# A nanobody against a valyl-tRNA synthetase arm domain

The target is a valyl-tRNA synthetase tRNA-binding arm domain-containing protein from Myxococcota, possibly just one domain of it.

Target sequence: MNTETIKADVEKNIEKLAGLRDEVKVKLHLASLDAKQEWDDKIAPHVVNAEAAAKEITDASRAKLQEAIQKVEAFLGKLRD

Starting nanobody, numbered sequentially along the chain: QVQLQESGGGLVQAGGSLRLSCAASGYPVSNLGVGWYRQAPGKEREFVAAIRRSGSTDYADSVKGRFTISRDNAKNTVYLQMNSLKPEDTAVYYCAALRLDGGADLYWGQGTQVTVSS

The two are predicted to dock like this:
Amino acid sequence: MNTETIKADVEKNIEKLAGLRDEVKVKLHLASLDAKQEWDDKIAPHVVNAEAAAKEITDASRAKLQEAIQKVEAFLGKLRD
Amino acid sequence: QVQLQESGGGLVQAGGSLRLSCAASGYPVSNLGVGWYRQAPGKEREFVAAIRRSGSTDYADSVKGRFTISRDNAKNTVYLQMNSLKPEDTAVYYCAALRLDGGADLYWGQGTQVTVSS
């Protein structure tokens, strides 16, 4: 994957992760306390790490963003189901 | 689906009180998580208070002890009692509701303006 493609992917996924995180933050206040605890314990650290890593555009930060997005999407799916 | 209508906003002097109402239609409020969010000009929307399906409540630190959220299932309405109001409470207040049993759908009201003058 060339540098221009990696940059575009990281920039797109930074925005996607921020949107998903904001959606979760609103929903968590209204959801169950168990869901809030699961987010705080299991999902939020991956988001924090991925956003910090994305300050540098690398293959590693791209991978961390993709992993964090997948985890947040799975968590949102549990809430929707 | 679920529709939310806020009311009760207005102009009040610092130290005063207001009660906001969020009337829900289309679904029983007893099966919703309901909360209040507010947005002041030039700021991000922030959490104020929530009452969950279970009846448990949560408050932003800035409003604890001054604001009380409650639910009236017979009227299908959630209230936010706001006491000891300060100028920094000035914002548009939005009601939000979460329906977990229908795919975790989130619904928003149109907002009601609260202005606290000193």
């Amino acid at each position: 994957m060339n540098t221009e493609t990696i940059k575009a992917d990281v920039e797109k996924n930074i925005e996607k992760l921020a949107g998903l995180r904001d959606e979760v933050k609103v929903k968590l206040h209204l959801a169950s306390l168990d869901a809030k605890q699961e987010w705080d314990d299991k999902i939020a650290p991956h988001v924090v790490n991925a956003e910090a890593a994305a300050k540098e555009i690398t293959d590693a930060s791209r991978a961390k963003l993709q992993e964090a997005i997948q985890k947040v999407e799975a968590f949102l799916g549990k809430l929707r189901d | 689906q679920v529709q939310l209508q806020e009311s009760g906003g207005g102009l009040v002097q610092a130290g005063g009180s207001l009660r906001l109402s969020c009337a829900a239609s289309g679904y029983p409020v007893s099966n919703l998580g309901v909360g209040w969010y507010r947005q002041a000009p030039g700021k991000e929307r922030e959490f104020v208070a929530a009452i969950r399906r279970s009846g448990s409540t949560d408050y932003a630190d800035s409003v604890k002890g001054r604001f009380t959220i409650s639910r009236d299932n017979a009227k299908n309405t959630v209230y936010l009692q706001m006491n000891s109001l300060k100028p920094e409470d000035t914002a548009v207040y939005y009601c939000a509701a979460l329906r977990l049993d229908g795919g975790a759908d989130l619904y928003w009201g149109q907002g009601t303006q609260v202005t606290v003058s000193s």

All structures here are computed, and each effect comes from comparing predicted interfaces rather than from measurement.

## The flanks of CDR2 and CDR3

The first candidate carries D58E in CDR2 and G103L in CDR3, and its predicted effect is positive. D58 only grazes target H29 and K36, whereas E58, longer by a methylene, reaches H29 with a hydrogen bond. L103, like the glycine before it, merely brushes target R80. Elsewhere, binder R52 gains a hydrogen bond to the backbone of target L28, binder R53 and L100 engage target D81, and binder A104 stops resting against R80. Neither mutation can take sole credit, and both enter the template, the best design so far.

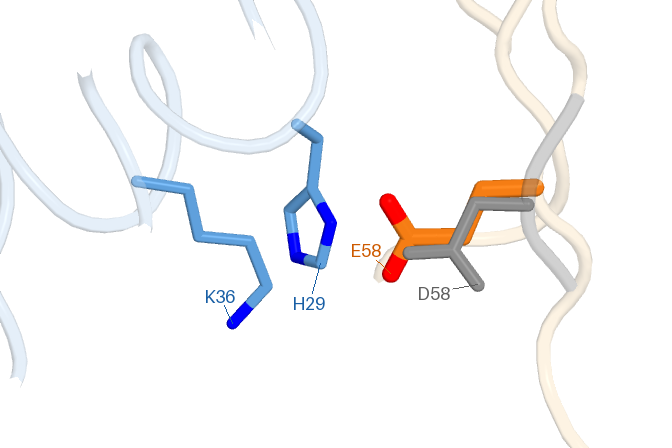
D58E beside target H29 and K36, with the old side chain in gray, the new one in orange and target residues in blue. Each close-up shows one of several predicted models, with close polar atoms joined by dashes; the text counts only contacts that most of the models share.

Combining E58H, A97L and L103V is predicted to be very harmful, and the template stands. The model can no longer place the nanobody reliably, so there are no new contacts to read. Losing the glutamate that bonds to target H29 could matter, as could enlarging A97 at the edge of target L30 or reshaping residue 103.

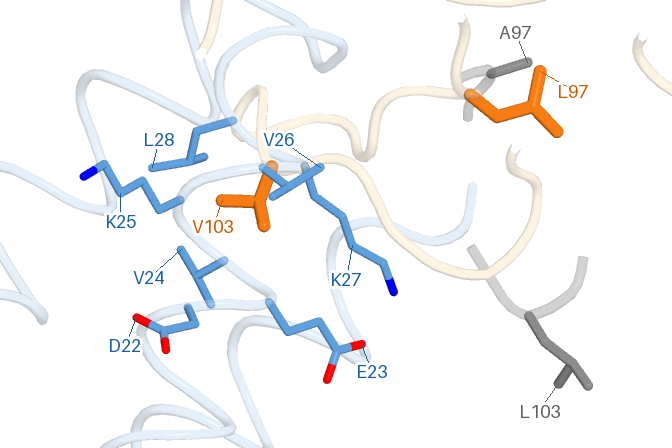
A97L and L103V laid onto the template's pose, near target residues D22 to L28.

## CDR1 and the body of CDR3

P28T, in CDR1, is predicted to be harmless, though it brings no gain. Neither proline nor threonine keeps up any contact with the target, which probably explains the indifference. The template retains P28.

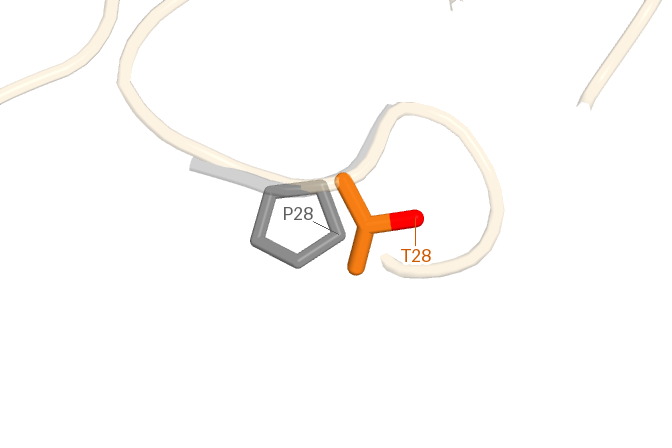
P28T, with no target residue close enough to be drawn.

For G33N with A97W and D101Y, the predicted effect is strongly negative, and all are discarded. In the template, binder G33 and A97 lightly touch target L30, while D101 skims target D81. The candidate has no dependable binding mode. Small residues may leave L30 room that asparagine and tryptophan would fill, although the tyrosine could also be responsible.

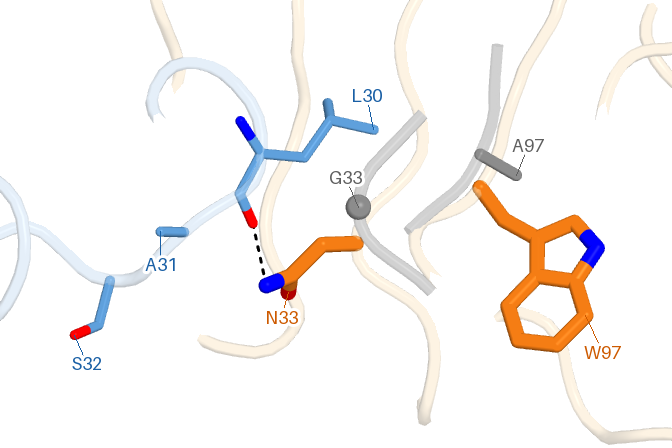
G33N and A97W near target L30, A31 and S32.

E58Q, G102Y and L106W together are also predicted to do great harm, leaving the docking uncertain and the template unchanged. Glutamine removes the charge from the partner of target H29, and tyrosine replaces a flexible glycine near target R80. Tryptophan puts a broad ring where L106 fits against target V26 and K27. Any of these could disturb the fit.

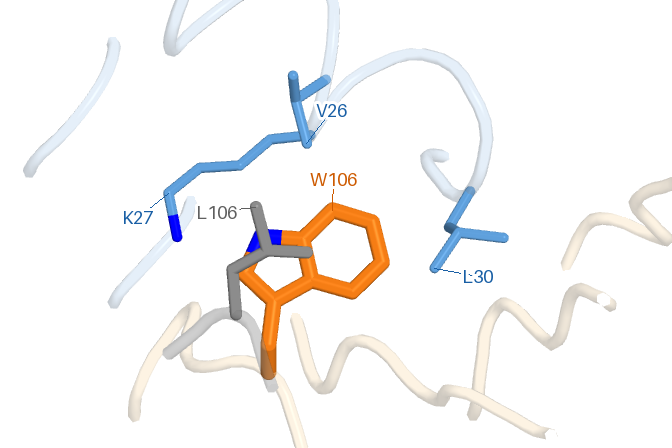
L106W beside target V26, K27 and L30.

## The loop tips and residue 52

The candidate with S54D, L100S and G102S is predicted to be helpful and becomes the template. D54 just reaches target L33, where serine had no lasting contact. Both new CDR3 serines stand clear of the target, giving up the backbone hydrogen bond from L100 to target D81 and the faint touch of G102 on target R80. The salt bridge from binder R53 to D81 also disappears, as does the contact of binder A104 with target L79. These losses do not explain the gain, but they suggest that holding D81 is dispensable.

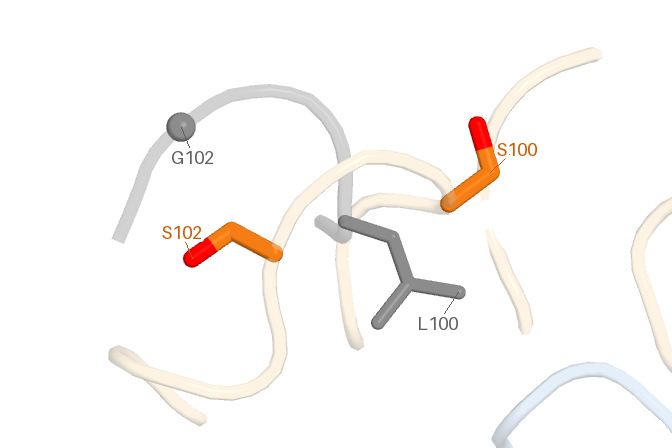
L100S and G102S, with the old binder laid onto the new pose and no target residue near enough to be drawn.

Pairing G33A with R52D has a large negative predicted effect, and the template is kept. R52 hydrogen-bonds to the backbone of target L28, H29 and A31 and lies against L33. This stretch is where a target helix gives way to a loop, and exposed carbonyls at such a turn suit the donor groups of arginine. Aspartate is shorter and oppositely charged, a plausible reason why no reliable complex emerges. The added methyl at binder position 33, beside target L30, may contribute.

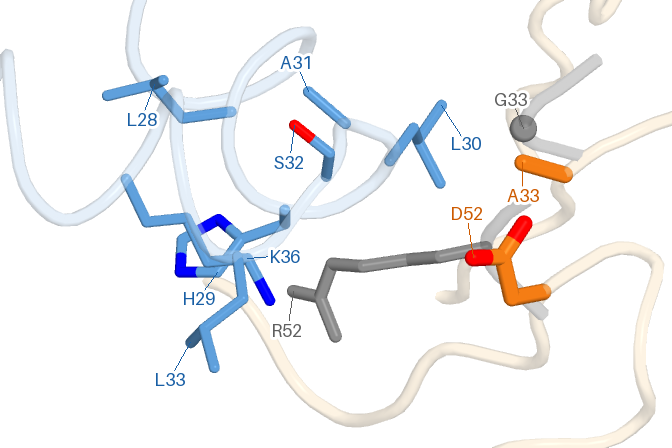
R52D and G33A beside target L28 to L33 and K36.

D54R alone is predicted to be helpful and is carried forward. The aspartate's slight contact with target L33 goes, and the arginine finds no regular partner. The new interaction lies in another loop, where the backbone of binder D101 bonds to that of target R80. The benefit therefore seems indirect, and the contacts do not show how it arises.

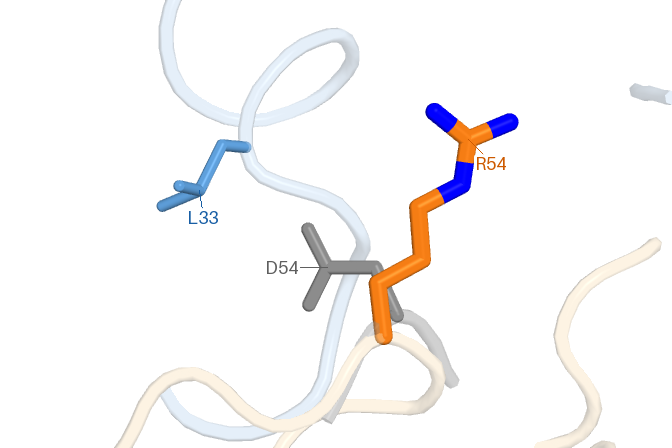
D54R near target L33.

The predicted effect of R52Y, D101W and A104Y is sharply negative, so none is adopted. With these aromatic residues the model finds no trustworthy arrangement. Tyrosine cannot reproduce the spread of hydrogen bonds that R52 offers the target backbone. D101 and A104 bond through their own backbones to target R80 and K27 respectively, and large rings might prevent the loop from approaching so closely.

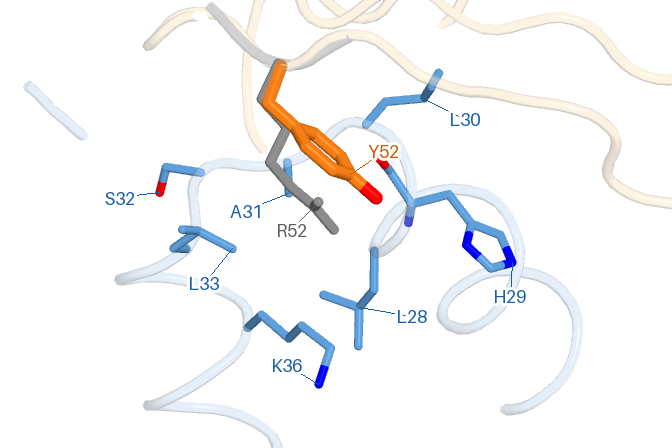
R52Y laid onto the template's pose, beside target L28 to L33 and K36.

## The hydrophobic contacts and their neighbours

S56G, L98A and L103M are jointly predicted to be very harmful; the docking becomes unreliable and the template stays. S56 only skirts target L33, but both leucines are well engaged. L98 nestles against target K27, L30 and A31, a surface that alanine would largely leave uncovered. L103 by now sits against target F75 and L76 while its backbone bonds to K27. Methionine keeps the nonpolar character there but changes the shape.

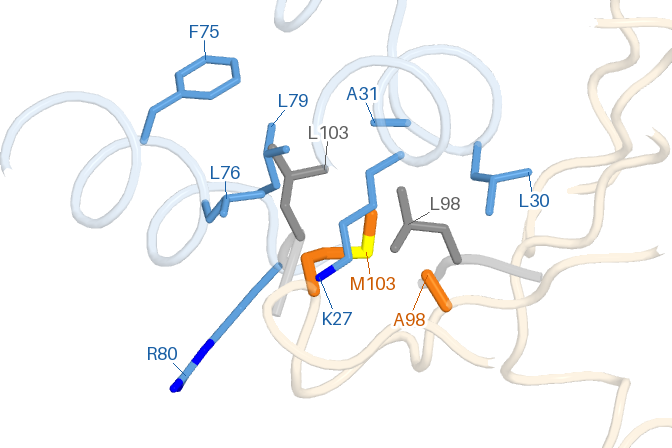
L103M and L98A among target K27, L30, A31, F75, L76, L79 and R80.

With R52I, L98Y and S100N, the predicted effect is again strongly negative, and the candidate is set aside without a credible pose. Isoleucine has no side-chain donors for the target backbone around H29, and tyrosine enlarges the residue facing target L30. S100 is peripheral, at this stage just brushing target R80 and D81. Aspartate, tyrosine and isoleucine at position 52 all accompany large losses, which points to the arginine without isolating it.

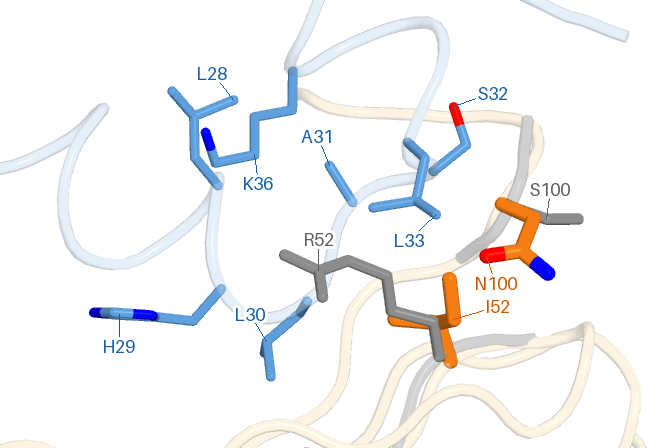
R52I and S100N laid onto the template's pose, with target L28 to L33 and K36.

A50G, S56T and D105T are predicted to be helpful as a set, and all join the template. G50 keeps alanine's light contact with target L30 but no longer reaches H29. T56 grazes target L33 as serine did, and T105 grazes target K27 as aspartate did. Such small differences leave the improvement unexplained.

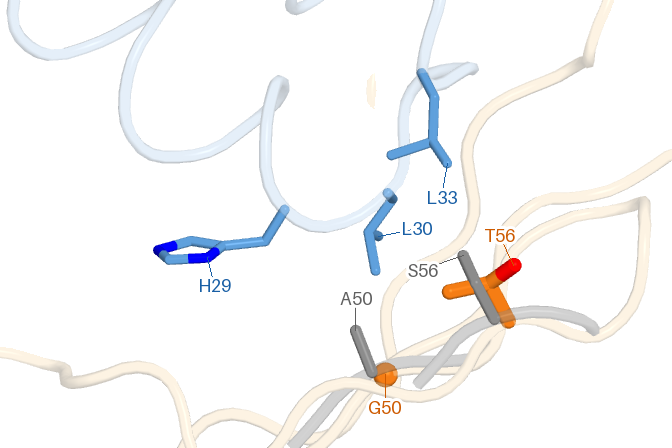
A50G and S56T near target H29, L30 and L33.

## CDR3 against target K27 and the C-terminus

L103I, a lone exchange between isomers, is predicted to be very harmful and is not kept. Isoleucine preserves both the backbone bond to target K27 and the contact with target F75 and L76, yet the bond between binder D101 and target R80 is lost. Isoleucine branches closer to the main chain than leucine, which may shift the loop enough to release that bond. Matching size and hydrophobicity is evidently not enough in this model.

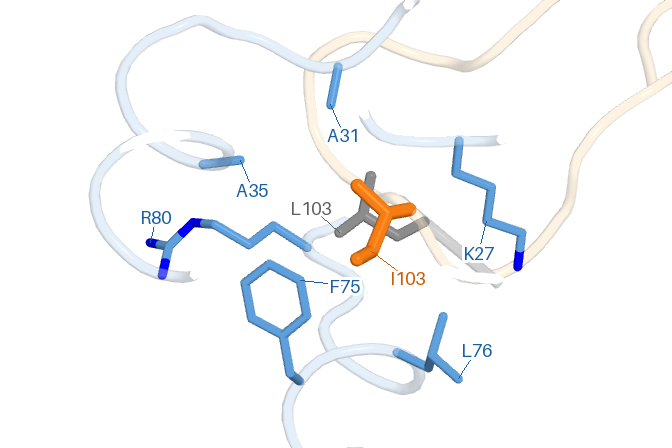
L103I among target K27, A31, A35, F75, L76 and R80.

For T56N, L103V and L106R, the predicted effect is large and negative, with no settled binding mode, so the template holds. Valine shares isoleucine's early branch and has less reach toward target F75 and L76. Arginine replaces a leucine lying along target K27 and may repel that lysine. T56 has only marginal contact with target L33, but a role for its replacement cannot be excluded.

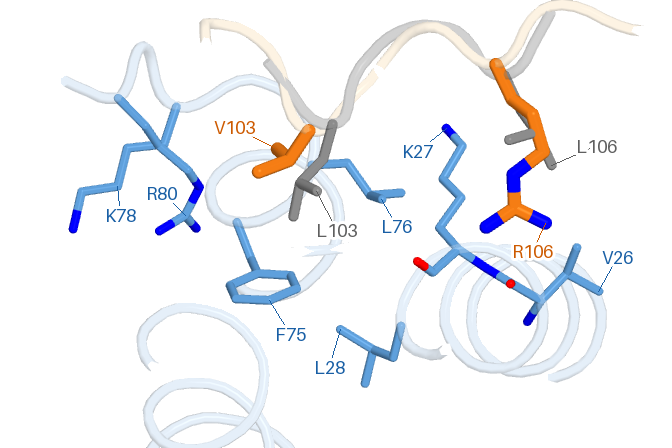
L103V and L106R laid onto the template's pose, near target V26, K27, L28, F75, L76, K78 and R80.

The combination of L98Y, L103P and T105I is predicted to be severely harmful and is dropped. Y98 retains leucine's contacts with target K27, L30 and A31 and even adds a hydrogen bond to the backbone of target L79. P103, however, loses the bond to K27 and the contact with target F75 and L76. I105 withdraws from K27, and binder D101 lets go of target R80. Proline, which restricts the backbone and lacks an amide hydrogen, is the likeliest cause.

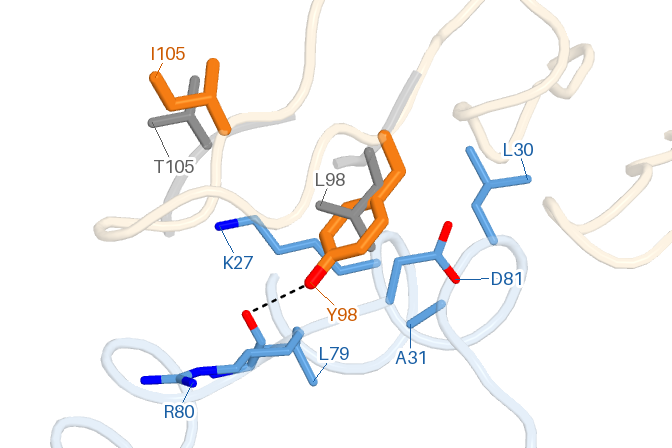
L98Y and T105I near target K27, L30, A31, L79, R80 and D81.

D101Q with T105N and L106R has a strongly negative predicted effect, and the template is unchanged. Glutamine could in principle keep the backbone bond of D101 to target R80, and T105 has little contact with target K27 to lose. Arginine beside K27 is again a suspect, but with the complex poorly defined the cause stays open.

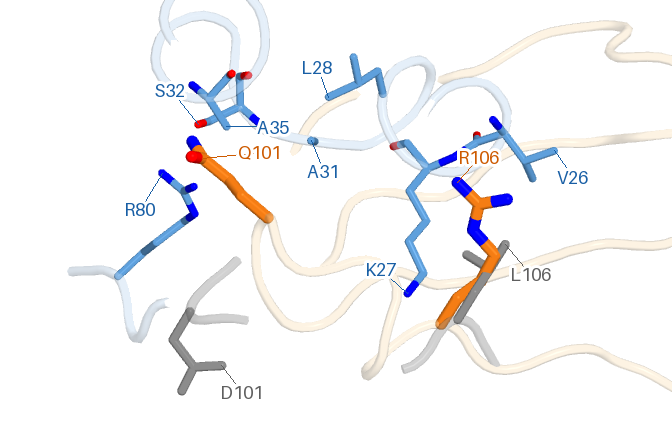
D101Q and L106R laid onto the template's pose, near target V26, K27, L28, A31, S32, A35 and R80.

## The assembled interface

The best design overall is the template completed by A50G, S56T and D105T. It also carries S54R, D58E, L100S, G102S and G103L. Its interface is modelled with confidence and is predicted to be far better than that of the starting nanobody.

Final sequence: QVQLQESGGGLVQAGGSLRLSCAASGYPVSNLGVGWYRQAPGKEREFVAGIRRRGTTEYADSVKGRFTISRDNAKNTVYLQMNSLKPEDTAVYYCAALRSDSLATLYWGQGTQVTVSS

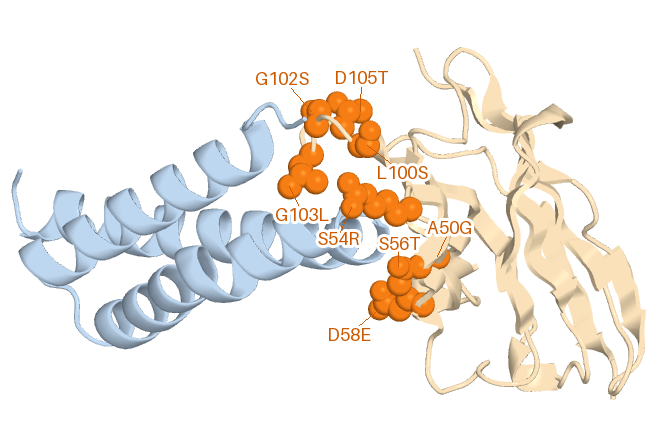
The whole final complex, with the target in pale blue, the binder in pale orange and side chains that differ from the start as orange spheres.

## What the target asks of a binder

The predictions favor a binder that grips the target from V26 to L33 while CDR3 reaches across to F75, L76 and R80. In the framework, aromatic Y37 and W108 cover target V26, with Y37 also bonding to its backbone, and F47 lies against target H29; none of these was varied. In CDR2, the favored residues are arginine at 52, donating hydrogen bonds to the target backbone, and glutamate at 58, reaching H29. Arginine is preferred to aspartate at 54, apparently for indirect reasons.

In CDR3, the predictions favor leucine at 98 against target K27, L30 and A31, at 106 along K27, and at 103 against F75 and L76. The loop's backbone should remain able to bond from 101 to R80, from 103 and 104 to K27, and from 104 to L76.

The clearest change to avoid is isoleucine at 103, the only harmful mutation tested alone. Evidence from combinations also argues against valine, methionine or proline there, replacing R52, arginine or tryptophan at 106, larger residues at 33 and 97, and aromatic rings at 101, 102 and 104.